# Nanobody Contacts on a MoaD/ThiS Family Protein

Target, a MoaD/ThiS family protein from the Bacteroidota/Chlorobiota group (possibly one domain of it): MHIRFFGQVADLTGVTDLTVDHVPNTEKLLENILKQFPVLEHCTFKLAVNRQIIDRECNLTPTCEVAFLPPFAGG
Starting nanobody: QVQLVESGGGLAKPGGSLRLSCVATGTIVLILEMGWYRQAPGKDRELVAEIDIGGRTDYADSVKGRFTISRDDAKNAVYLQMSDLKSEDTAVYYCNILPIERRGGGFYLEDYWGQGTRVTVSS

Predicted structure:
Amino acid sequence: MHIRFFGQVADLTGVTDLTVDHVPNTEKLLENILKQFPVLEHCTFKLAVNRQIIDRECNLTPTCEVAFLPPFAGG
Amino acid sequence: QVQLVESGGGLAKPGGSLRLSCVATGTIVLILEMGWYRQAPGKDRELVAEIDIGGRTDYADSVKGRFTISRDDAKNAVYLQMSDLKSEDTAVYYCNILPIERRGGGFYLEDYWGQGTRVTVSS
């Protein structure tokens, strides 16, 4: 799986791209990412899966891309 | 849909300066990344400079200290100030952006490219 970090999220993690082992859903992904980057615990962000912004938990495939985005209005 | 309008290219002498501009219009919520790429004849397109929504910049080694990228989010615009131009800077320069775009009932990420603006540096 490929992870991208944008804006303040990338500033906090210190990286813009990360390859990780597959996890079945966004809840497990967030658990793993927060373990690796505890600084994100107090960061507000939105997720996109395969270039579509999501507003609820989502299943993940081994080849998906997940983006961590700064917050924005309208969604 | 999103459209890009590039301007500011043209002919310069070695040691000269040019300022490229790119303005995005369309169904844009915000722009995550903005940047400039260039392609010289017979070569692959290469990154020149990029700037993210937080202001973090990245430059190709060949342009560091000579080129400065900036963005204006109120205008959805990105700029490239080129100084101390060299003949090897001769290329077509392309604007690239990664907006969040509203489409139907959702929000999407998609890269957009300008048509290119030619920069020629010669004596």

## The site

Members of this family are small proteins, many of which carry sulfur in biosynthesis. The site combined a greasy surface, made by the target's Phe6, Leu69, Pro70 and Phe72, with charged Arg4, Arg51 and Asp11. Structures and binding effects alike were computed, by a structure prediction model that scored the interface; nothing was measured.

In the starting model, the binder's CDR1 covered the greasy surface: Val29 and Leu30 lay on Phe72, and Leu32 on Phe6, Leu69 and Pro70. Glu33 formed a salt bridge with Arg4. In CDR3, Leu98 met Phe6, Ile100 met Phe72, and residues 107 to 111 ran past the target's Arg51, Gln52 and Ile53. CDR2 sat near Asp11, with its own Asp52 close to that like charge.

The starting design was the first running best. Each variant below was built on the running best of its moment.

## CDR3 beside Arg51 and Leu69

The first variant carried F107W and L109N. Phe107 made a backbone H-bond with Ile53 and packed against Ile53, Phe72 and Gly74; Leu109 made a backbone H-bond with Arg51 and packed against Arg51, Ile53 and Leu69. The modelled interface deteriorated greatly, and the running best stood. The binder could no longer be placed with confidence, so no new contacts can be read. Polar asparagine probably suited greasy Leu69 poorly, though the tryptophan may have contributed.

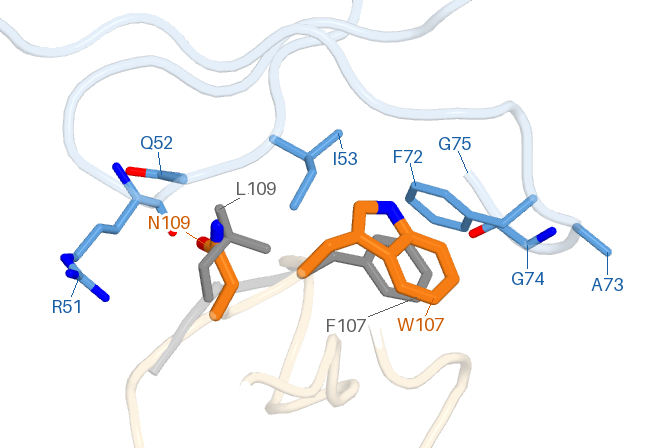
F107W and L109N, laid onto the earlier design's pose, near the target's Arg51, Ile53 and Phe72, with the old side chains gray, the new ones orange and the target's residues blue. These views use one predicted model apiece and draw its polar contacts as dashes; the text counts only contacts that most of the models share.

Next came I53L and L109R. The binder's own Ile53, in CDR2, only grazed the target's Gly7 and Pro70, while Leu109 held the contacts just described. Again the modelled interface deteriorated greatly, without a reliable pose, and neither swap was kept. Arginine at 109 would likely have brought a positive charge towards Arg51.

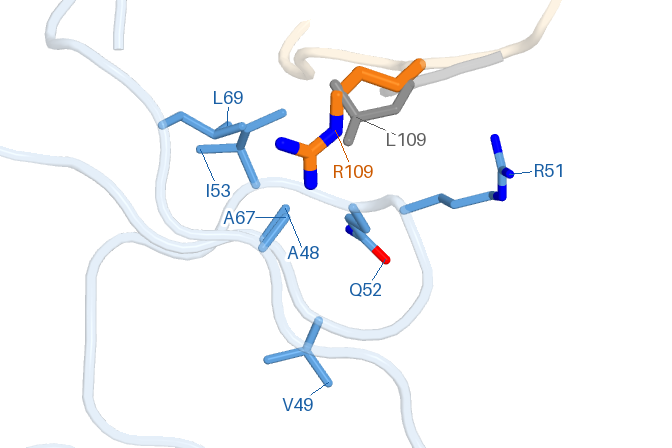
L109R, laid onto the earlier design's pose, near the target's Arg51, Ile53 and Leu69.

Another variant joined R102Y to L109N. Arg102, in CDR3, brushed the target's Gly74; Leu109 was still the residue bonded to Arg51 and packed on Leu69. The outcome was a large deterioration of the modelled interface, and the running best was unchanged. No dependable contacts emerged. The loss of a greasy side chain at 109 is a plausible cause, but the pair was not separated.

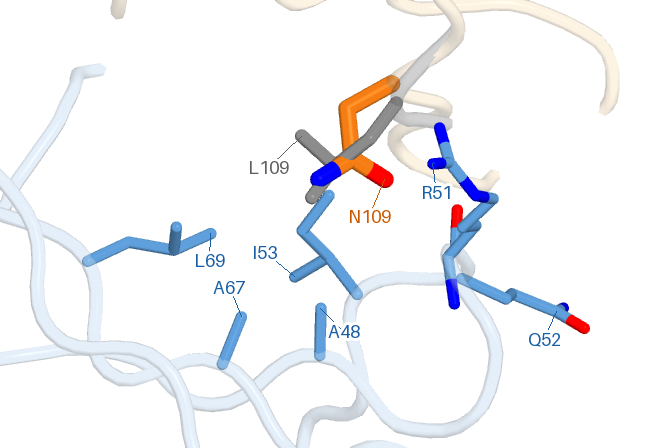
L109N, laid onto the earlier design's pose, near the target's Arg51, Ile53 and Leu69.

The following variant paired L32Y with L109W. Leu32 packed against Phe6, Leu69 and Pro70, and Leu109 against Arg51, Ile53 and Leu69. The modelled interface deteriorated greatly, so both leucines stayed. The pose was too uncertain to show what the new rings touched. Both swaps added bulk, which may have been hard to fit.

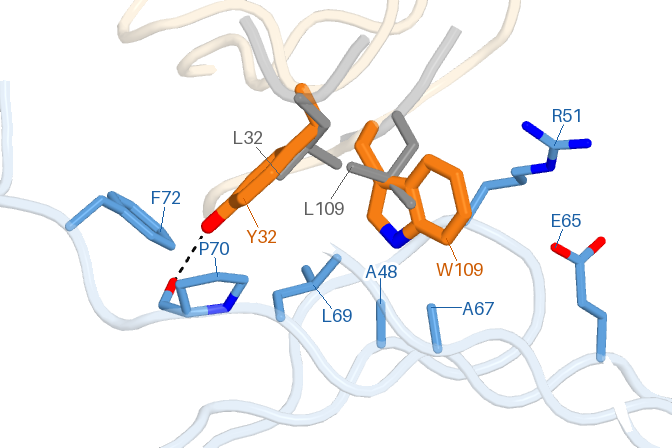
L109W and L32Y near the target's Arg51, Leu69 and Pro70.

R56H and L109S were then tried together. Arg56, in CDR2, lightly touched Ala10, Asp11 and Thr16; Leu109 kept its place beside Arg51, Ile53 and Leu69. This too deteriorated greatly in the model, leaving the running best as it was and no trustworthy pose. Serine is small and polar, so it probably could not replace leucine's greasy contact.

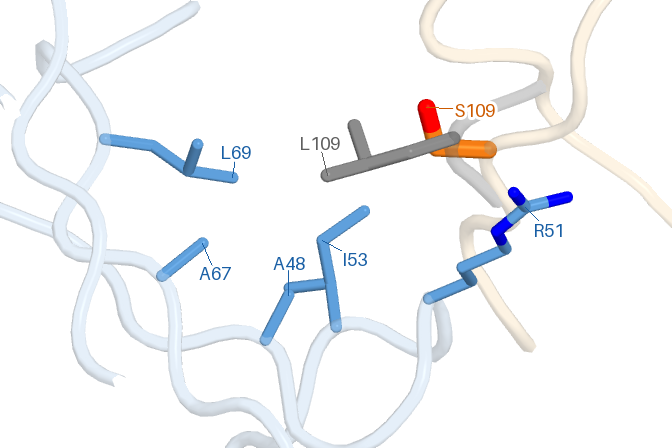
L109S near the target's Arg51, Ile53 and Leu69.

## Around Gln52, Asp11 and Arg51

One variant changed G54D and Y108R. Gly54, in CDR2, had no steady contact with the target, while Tyr108, in CDR3, packed against Gln52 and H-bonded to it. The modelled interface held level, and the running best was retained. Asp54 packed on Gly7 but sat near Asp11, a like charge; Arg108 only skimmed Arg51, Gln52 and Ile53. The new Gly7 contact may have offset the weaker hold on Gln52.

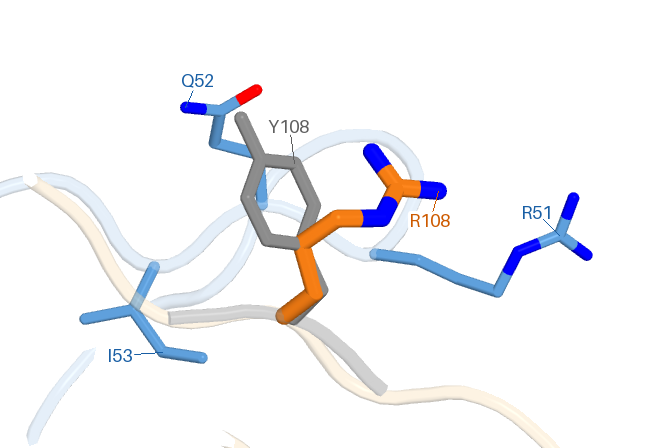
Y108R near the target's Arg51, Gln52 and Ile53.

R102M and D111R followed. Arg102 brushed Gly74, and Asp111 formed a salt bridge with Arg51. The modelled interface deteriorated greatly, and the running best kept both original residues. No confident contacts remained to compare. The likeliest reason is charge: arginine at 111 would have replaced attraction to Arg51 with repulsion.

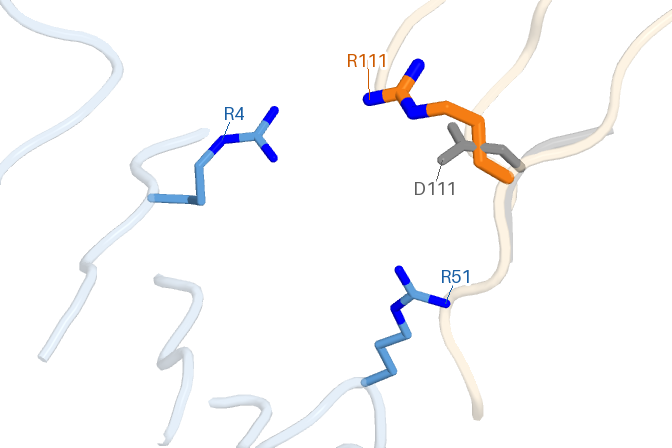
D111R near the target's Arg4 and Arg51.

R56N was next combined with Y108M. Arg56 lightly touched Ala10, Asp11 and Thr16, and Tyr108 both packed on Gln52 and H-bonded to it. The modelled interface neither improved nor deteriorated appreciably, and the pair was not carried forward. Asn56 gained an H-bond to Asp11, and Met108 still packed on Gln52 without the H-bond; Leu109 lost its packing on Leu69. The gain near Asp11 may have balanced these losses.

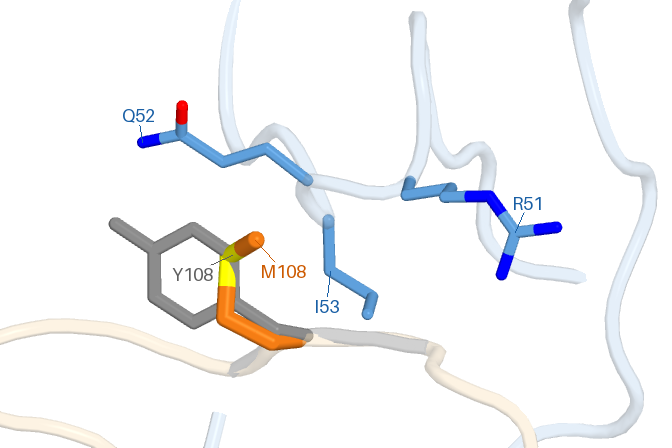
Y108M near the target's Arg51, Gln52 and Ile53.

In V29I with Y108H, the first residue packed on Phe72 and the second contacted Gln52 through packing and an H-bond. The modelled interface was essentially unchanged, so the running best remained. Ile29 still packed on Phe72, and His108 still packed on Gln52, though its H-bond was gone. Retaining both packing contacts probably explains the small effect.

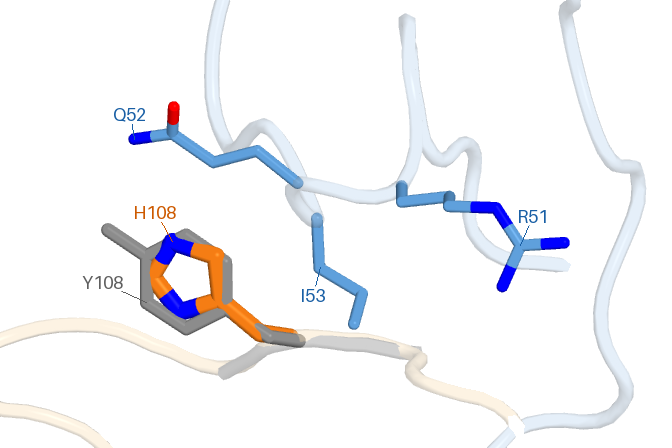
Y108H near the target's Arg51, Gln52 and Ile53.

## The Phe72 side and the greasy CDR1 contact

A further variant held R56Y and R102L. Arg56 grazed Ala10, Asp11 and Thr16; Arg102 grazed Gly74. The modelled interface deteriorated plainly, and neither swap was kept. Tyr56 and Leu102 both lacked steady contacts, and Tyr108 lost its H-bond to Gln52, although Ile100 gained packing on the target's Ile53. Losing two positive charges near acidic Asp11 and Gly74 had no single clear reading; the lost H-bond may have mattered.

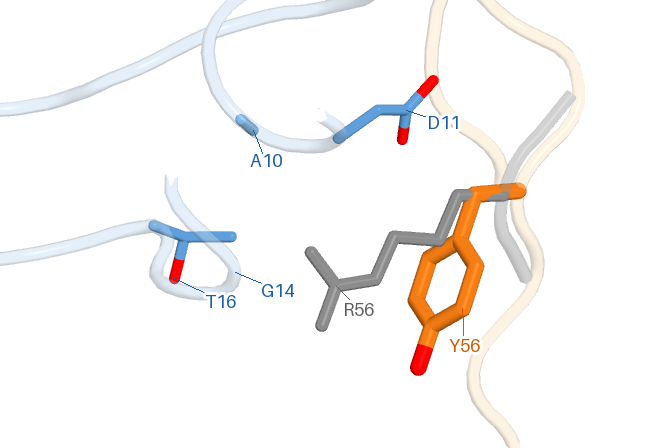
R56Y near the target's Ala10, Asp11 and Thr16.

I100W and R102T came together in CDR3. Ile100 packed on Phe72, and Arg102 lightly touched Gly74. The modelled interface deteriorated greatly, so isoleucine and arginine stayed. The binder's placement was not reliable enough to assign contacts. Tryptophan is much larger than isoleucine and may not have fitted, but Thr102 could have contributed.

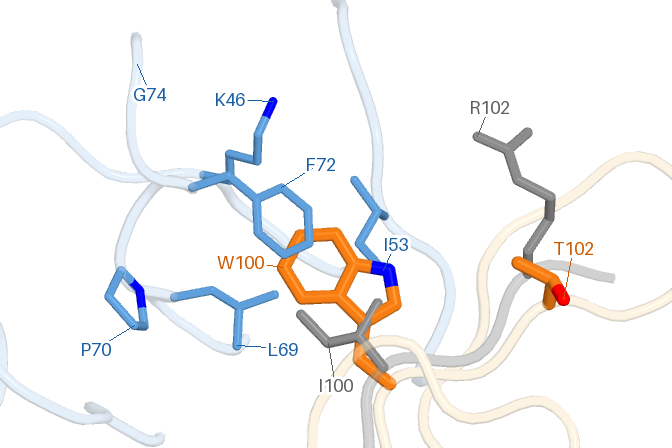
I100W and R102T near the target's Ile53, Phe72 and Gly74.

The next variant made L32R and D111E. Leu32 packed on Phe6, Leu69 and Pro70, while Asp111 held its salt bridge with Arg51. A large deterioration of the modelled interface followed, and the running best was not replaced. No firm pose was left. Charged arginine would be a poor match for a greasy pocket; glutamate kept the negative charge at 111 but was longer, and its share is unknown.

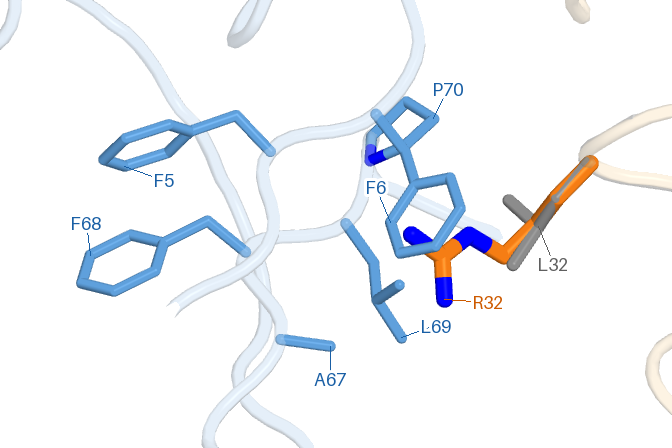
L32R, laid onto the earlier design's pose, near the target's Phe6, Leu69 and Pro70.

L32Y returned, this time beside R56Y. Leu32 was the CDR1 residue on Phe6, Leu69 and Pro70; Arg56 only grazed Ala10, Asp11 and Thr16. The modelled interface deteriorated greatly, without a confident pose, and the running best held. Because R56Y had done less harm beside R102L, suspicion falls on L32Y, whose larger, partly polar side chain may have fitted badly.

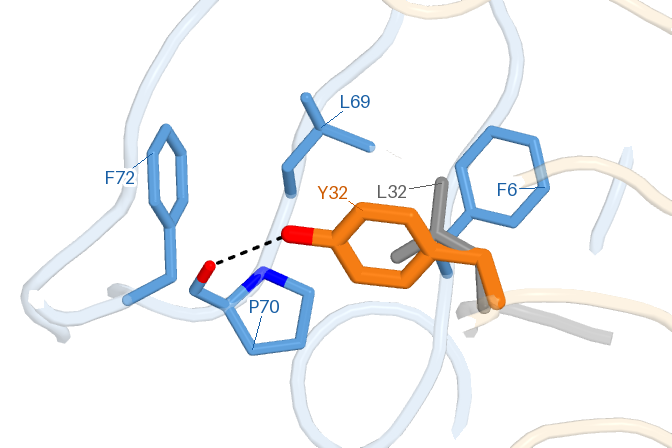
L32Y near the target's Phe6, Leu69 and Pro70.

## The CDR3 segment from 107 to 111

This variant combined F107E and L109I. Phe107 had its backbone H-bond with Ile53 and packing on Ile53, Phe72 and Gly74; Leu109 had its backbone H-bond with Arg51 and packing on Arg51, Ile53 and Leu69. The modelled interface improved plainly, and both swaps joined the running best. Both backbone H-bonds survived. Glu107 still packed on Ile53 and Phe72, and Ile109 on Arg51 and Leu69. Ile100 gained packing on Ile53, while Leu32 lost Pro70. These mixed changes do not clearly explain the improvement.

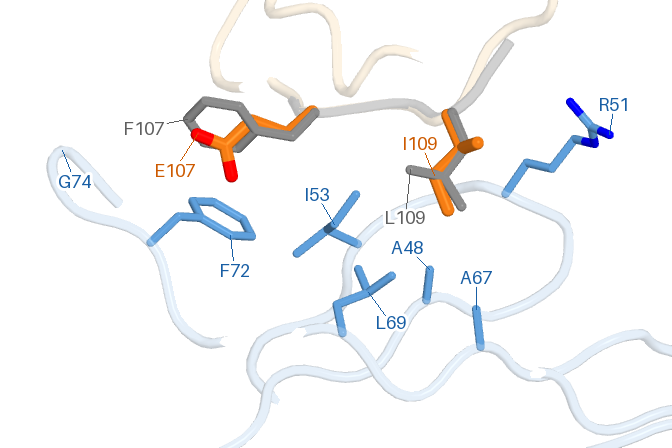
F107E and L109I near the target's Arg51, Ile53, Leu69 and Phe72.

From that new design, I109Q and D111Y were tried. Ile109 bonded through its backbone to Arg51 and packed on Arg51 and Leu69; Asp111 formed a salt bridge with Arg51. The modelled interface deteriorated greatly, so Ile109 and Asp111 remained. Gln109 kept the backbone H-bond and Arg51 packing but lost Leu69. Tyr111 packed on Arg51 and H-bonded to Arg4. Those contacts probably did not make up for the lost greasy contact and salt bridge.

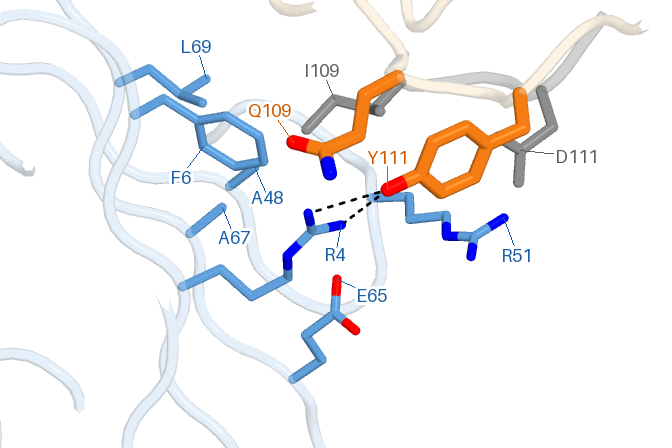
I109Q and D111Y near the target's Arg4, Arg51 and Leu69.

## CDR2 over Gly7 and Asp11, and its neighbours

D52S and G54T changed CDR2 together. In the running best, Asp52 and Gly54 each only brushed Gly7. The modelled interface improved plainly, and both swaps were carried forward with F107E and L109I. Thr54 packed on Gly7 and Gln8 and H-bonded to Asp11, while Ser52 made no steady contact. Leu32 regained Pro70, but Glu33 lost its salt bridge with Arg4. The new threonine contacts, and one less negative charge near Asp11, may both have helped.

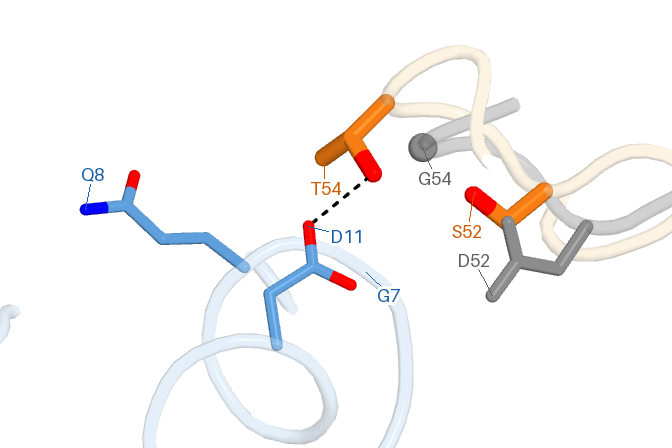
G54T and D52S near the target's Gly7, Gln8 and Asp11.

G55H was then paired with E110D. Gly55 had no steady contact, and Glu110, in CDR3, just touched Arg51. The modelled interface stayed about level, and the running best was kept. His55 also found no steady partner, and Asp110 still just touched Arg51; Ile109 gained packing on Ala48. With so little changed at either position, a small effect was reasonable.

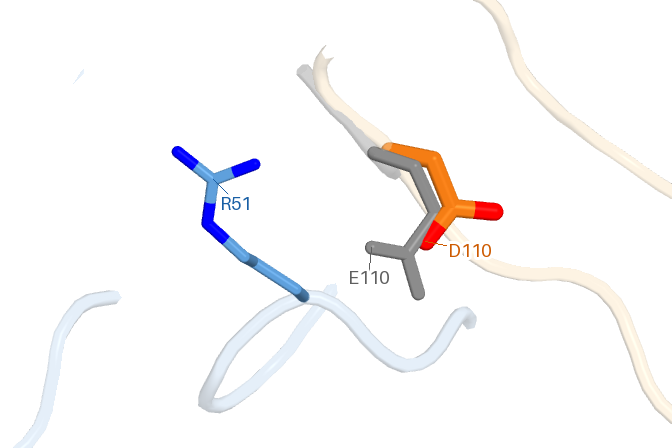
E110D near the target's Arg51.

E33R and R102F formed another pair. Glu33 now packed on Phe6, without its former salt bridge, and Arg102 skimmed Ala73, Gly74 and Gly75. The modelled interface deteriorated greatly, and the running best was unaltered. The pose was too doubtful for new contacts. Arginine at 33 may have been repelled by nearby Arg4, though Phe102 cannot be excluded.

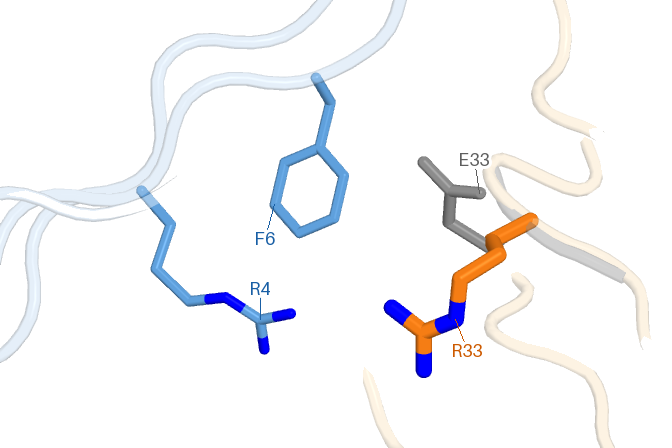
E33R, laid onto the earlier design's pose, near the target's Arg4 and Phe6.

V29I was tested again, now with R56V. Val29 packed on Phe72, and Arg56 by this point formed a salt bridge with Asp11. The modelled interface showed no real change, so valine and arginine stayed. Ile29 kept the Phe72 packing, while Val56 merely grazed Asp11. Thr54's H-bond to Asp11 may have softened the loss of the salt bridge.

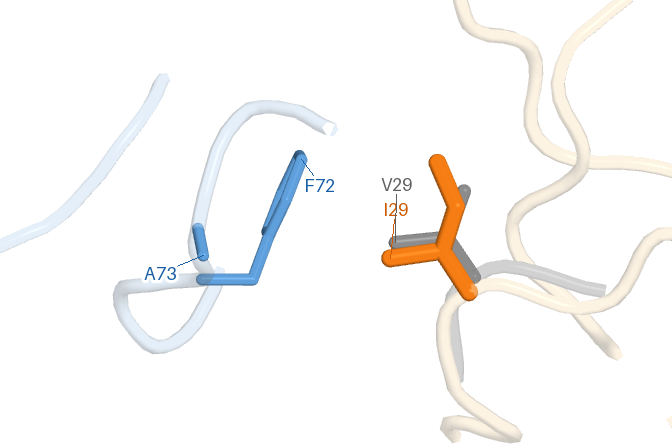
V29I near the target's Phe72 and Ala73.

The last running best, and so the overall best, carried F107E, L109I, D52S and G54T. Its modelled interface was predicted with confidence and was greatly improved over the start.

Final design: QVQLVESGGGLAKPGGSLRLSCVATGTIVLILEMGWYRQAPGKDRELVAEISITGRTDYADSVKGRFTISRDDAKNAVYLQMSDLKSEDTAVYYCNILPIERRGGGEYIEDYWGQGTRVTVSS

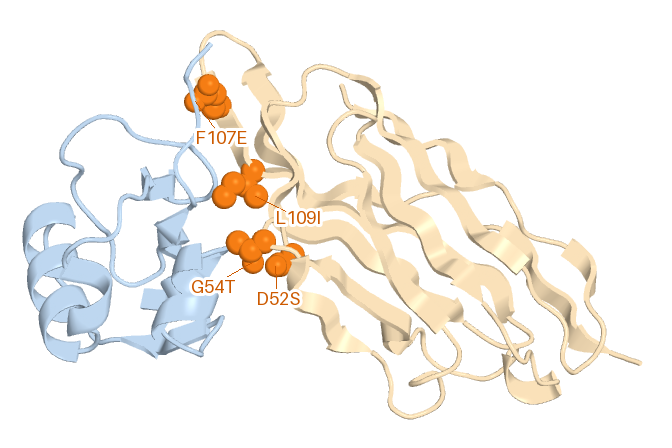
The whole final complex, with the target pale blue, the binder pale orange and the side chains that differ from the start shown as orange spheres.

## What this target wants from a binder

The predictions favoured a medium-sized aliphatic residue at 109, beside Leu69 and Arg51. Leucine served and isoleucine accompanied an improvement, whereas asparagine, serine, arginine, glutamine and tryptophan all appeared in variants that deteriorated greatly. Every one had a partner swap, but the pattern was consistent.

Leucine at 32 suited the greasy surface of Phe6, Leu69 and Pro70; tyrosine and arginine there were best avoided. Isoleucine at 100 was the safer choice against Phe72, while 29 accepted valine or isoleucine.

Aspartate at 111 was favoured opposite Arg51. Arginine, tyrosine and even glutamate came with large deteriorations, always alongside another swap. Arginine at 33, near Arg4, also looked unwise.

Near Asp11, the predictions favoured threonine at 54 with serine at 52, though their shares were never separated. Position 56 tolerated asparagine or valine in the pairs tried, so its salt bridge seemed helpful at most. Position 108 was forgiving: arginine, methionine and histidine all left the prediction about level. Glutamate at 107 worked alongside isoleucine at 109, but its own contribution remains unknown.

The broad lesson was to match greasy with greasy, set negative charge against the target's arginines, keep extra negative charge away from Asp11, and be wary of added bulk in the tightly packed positions.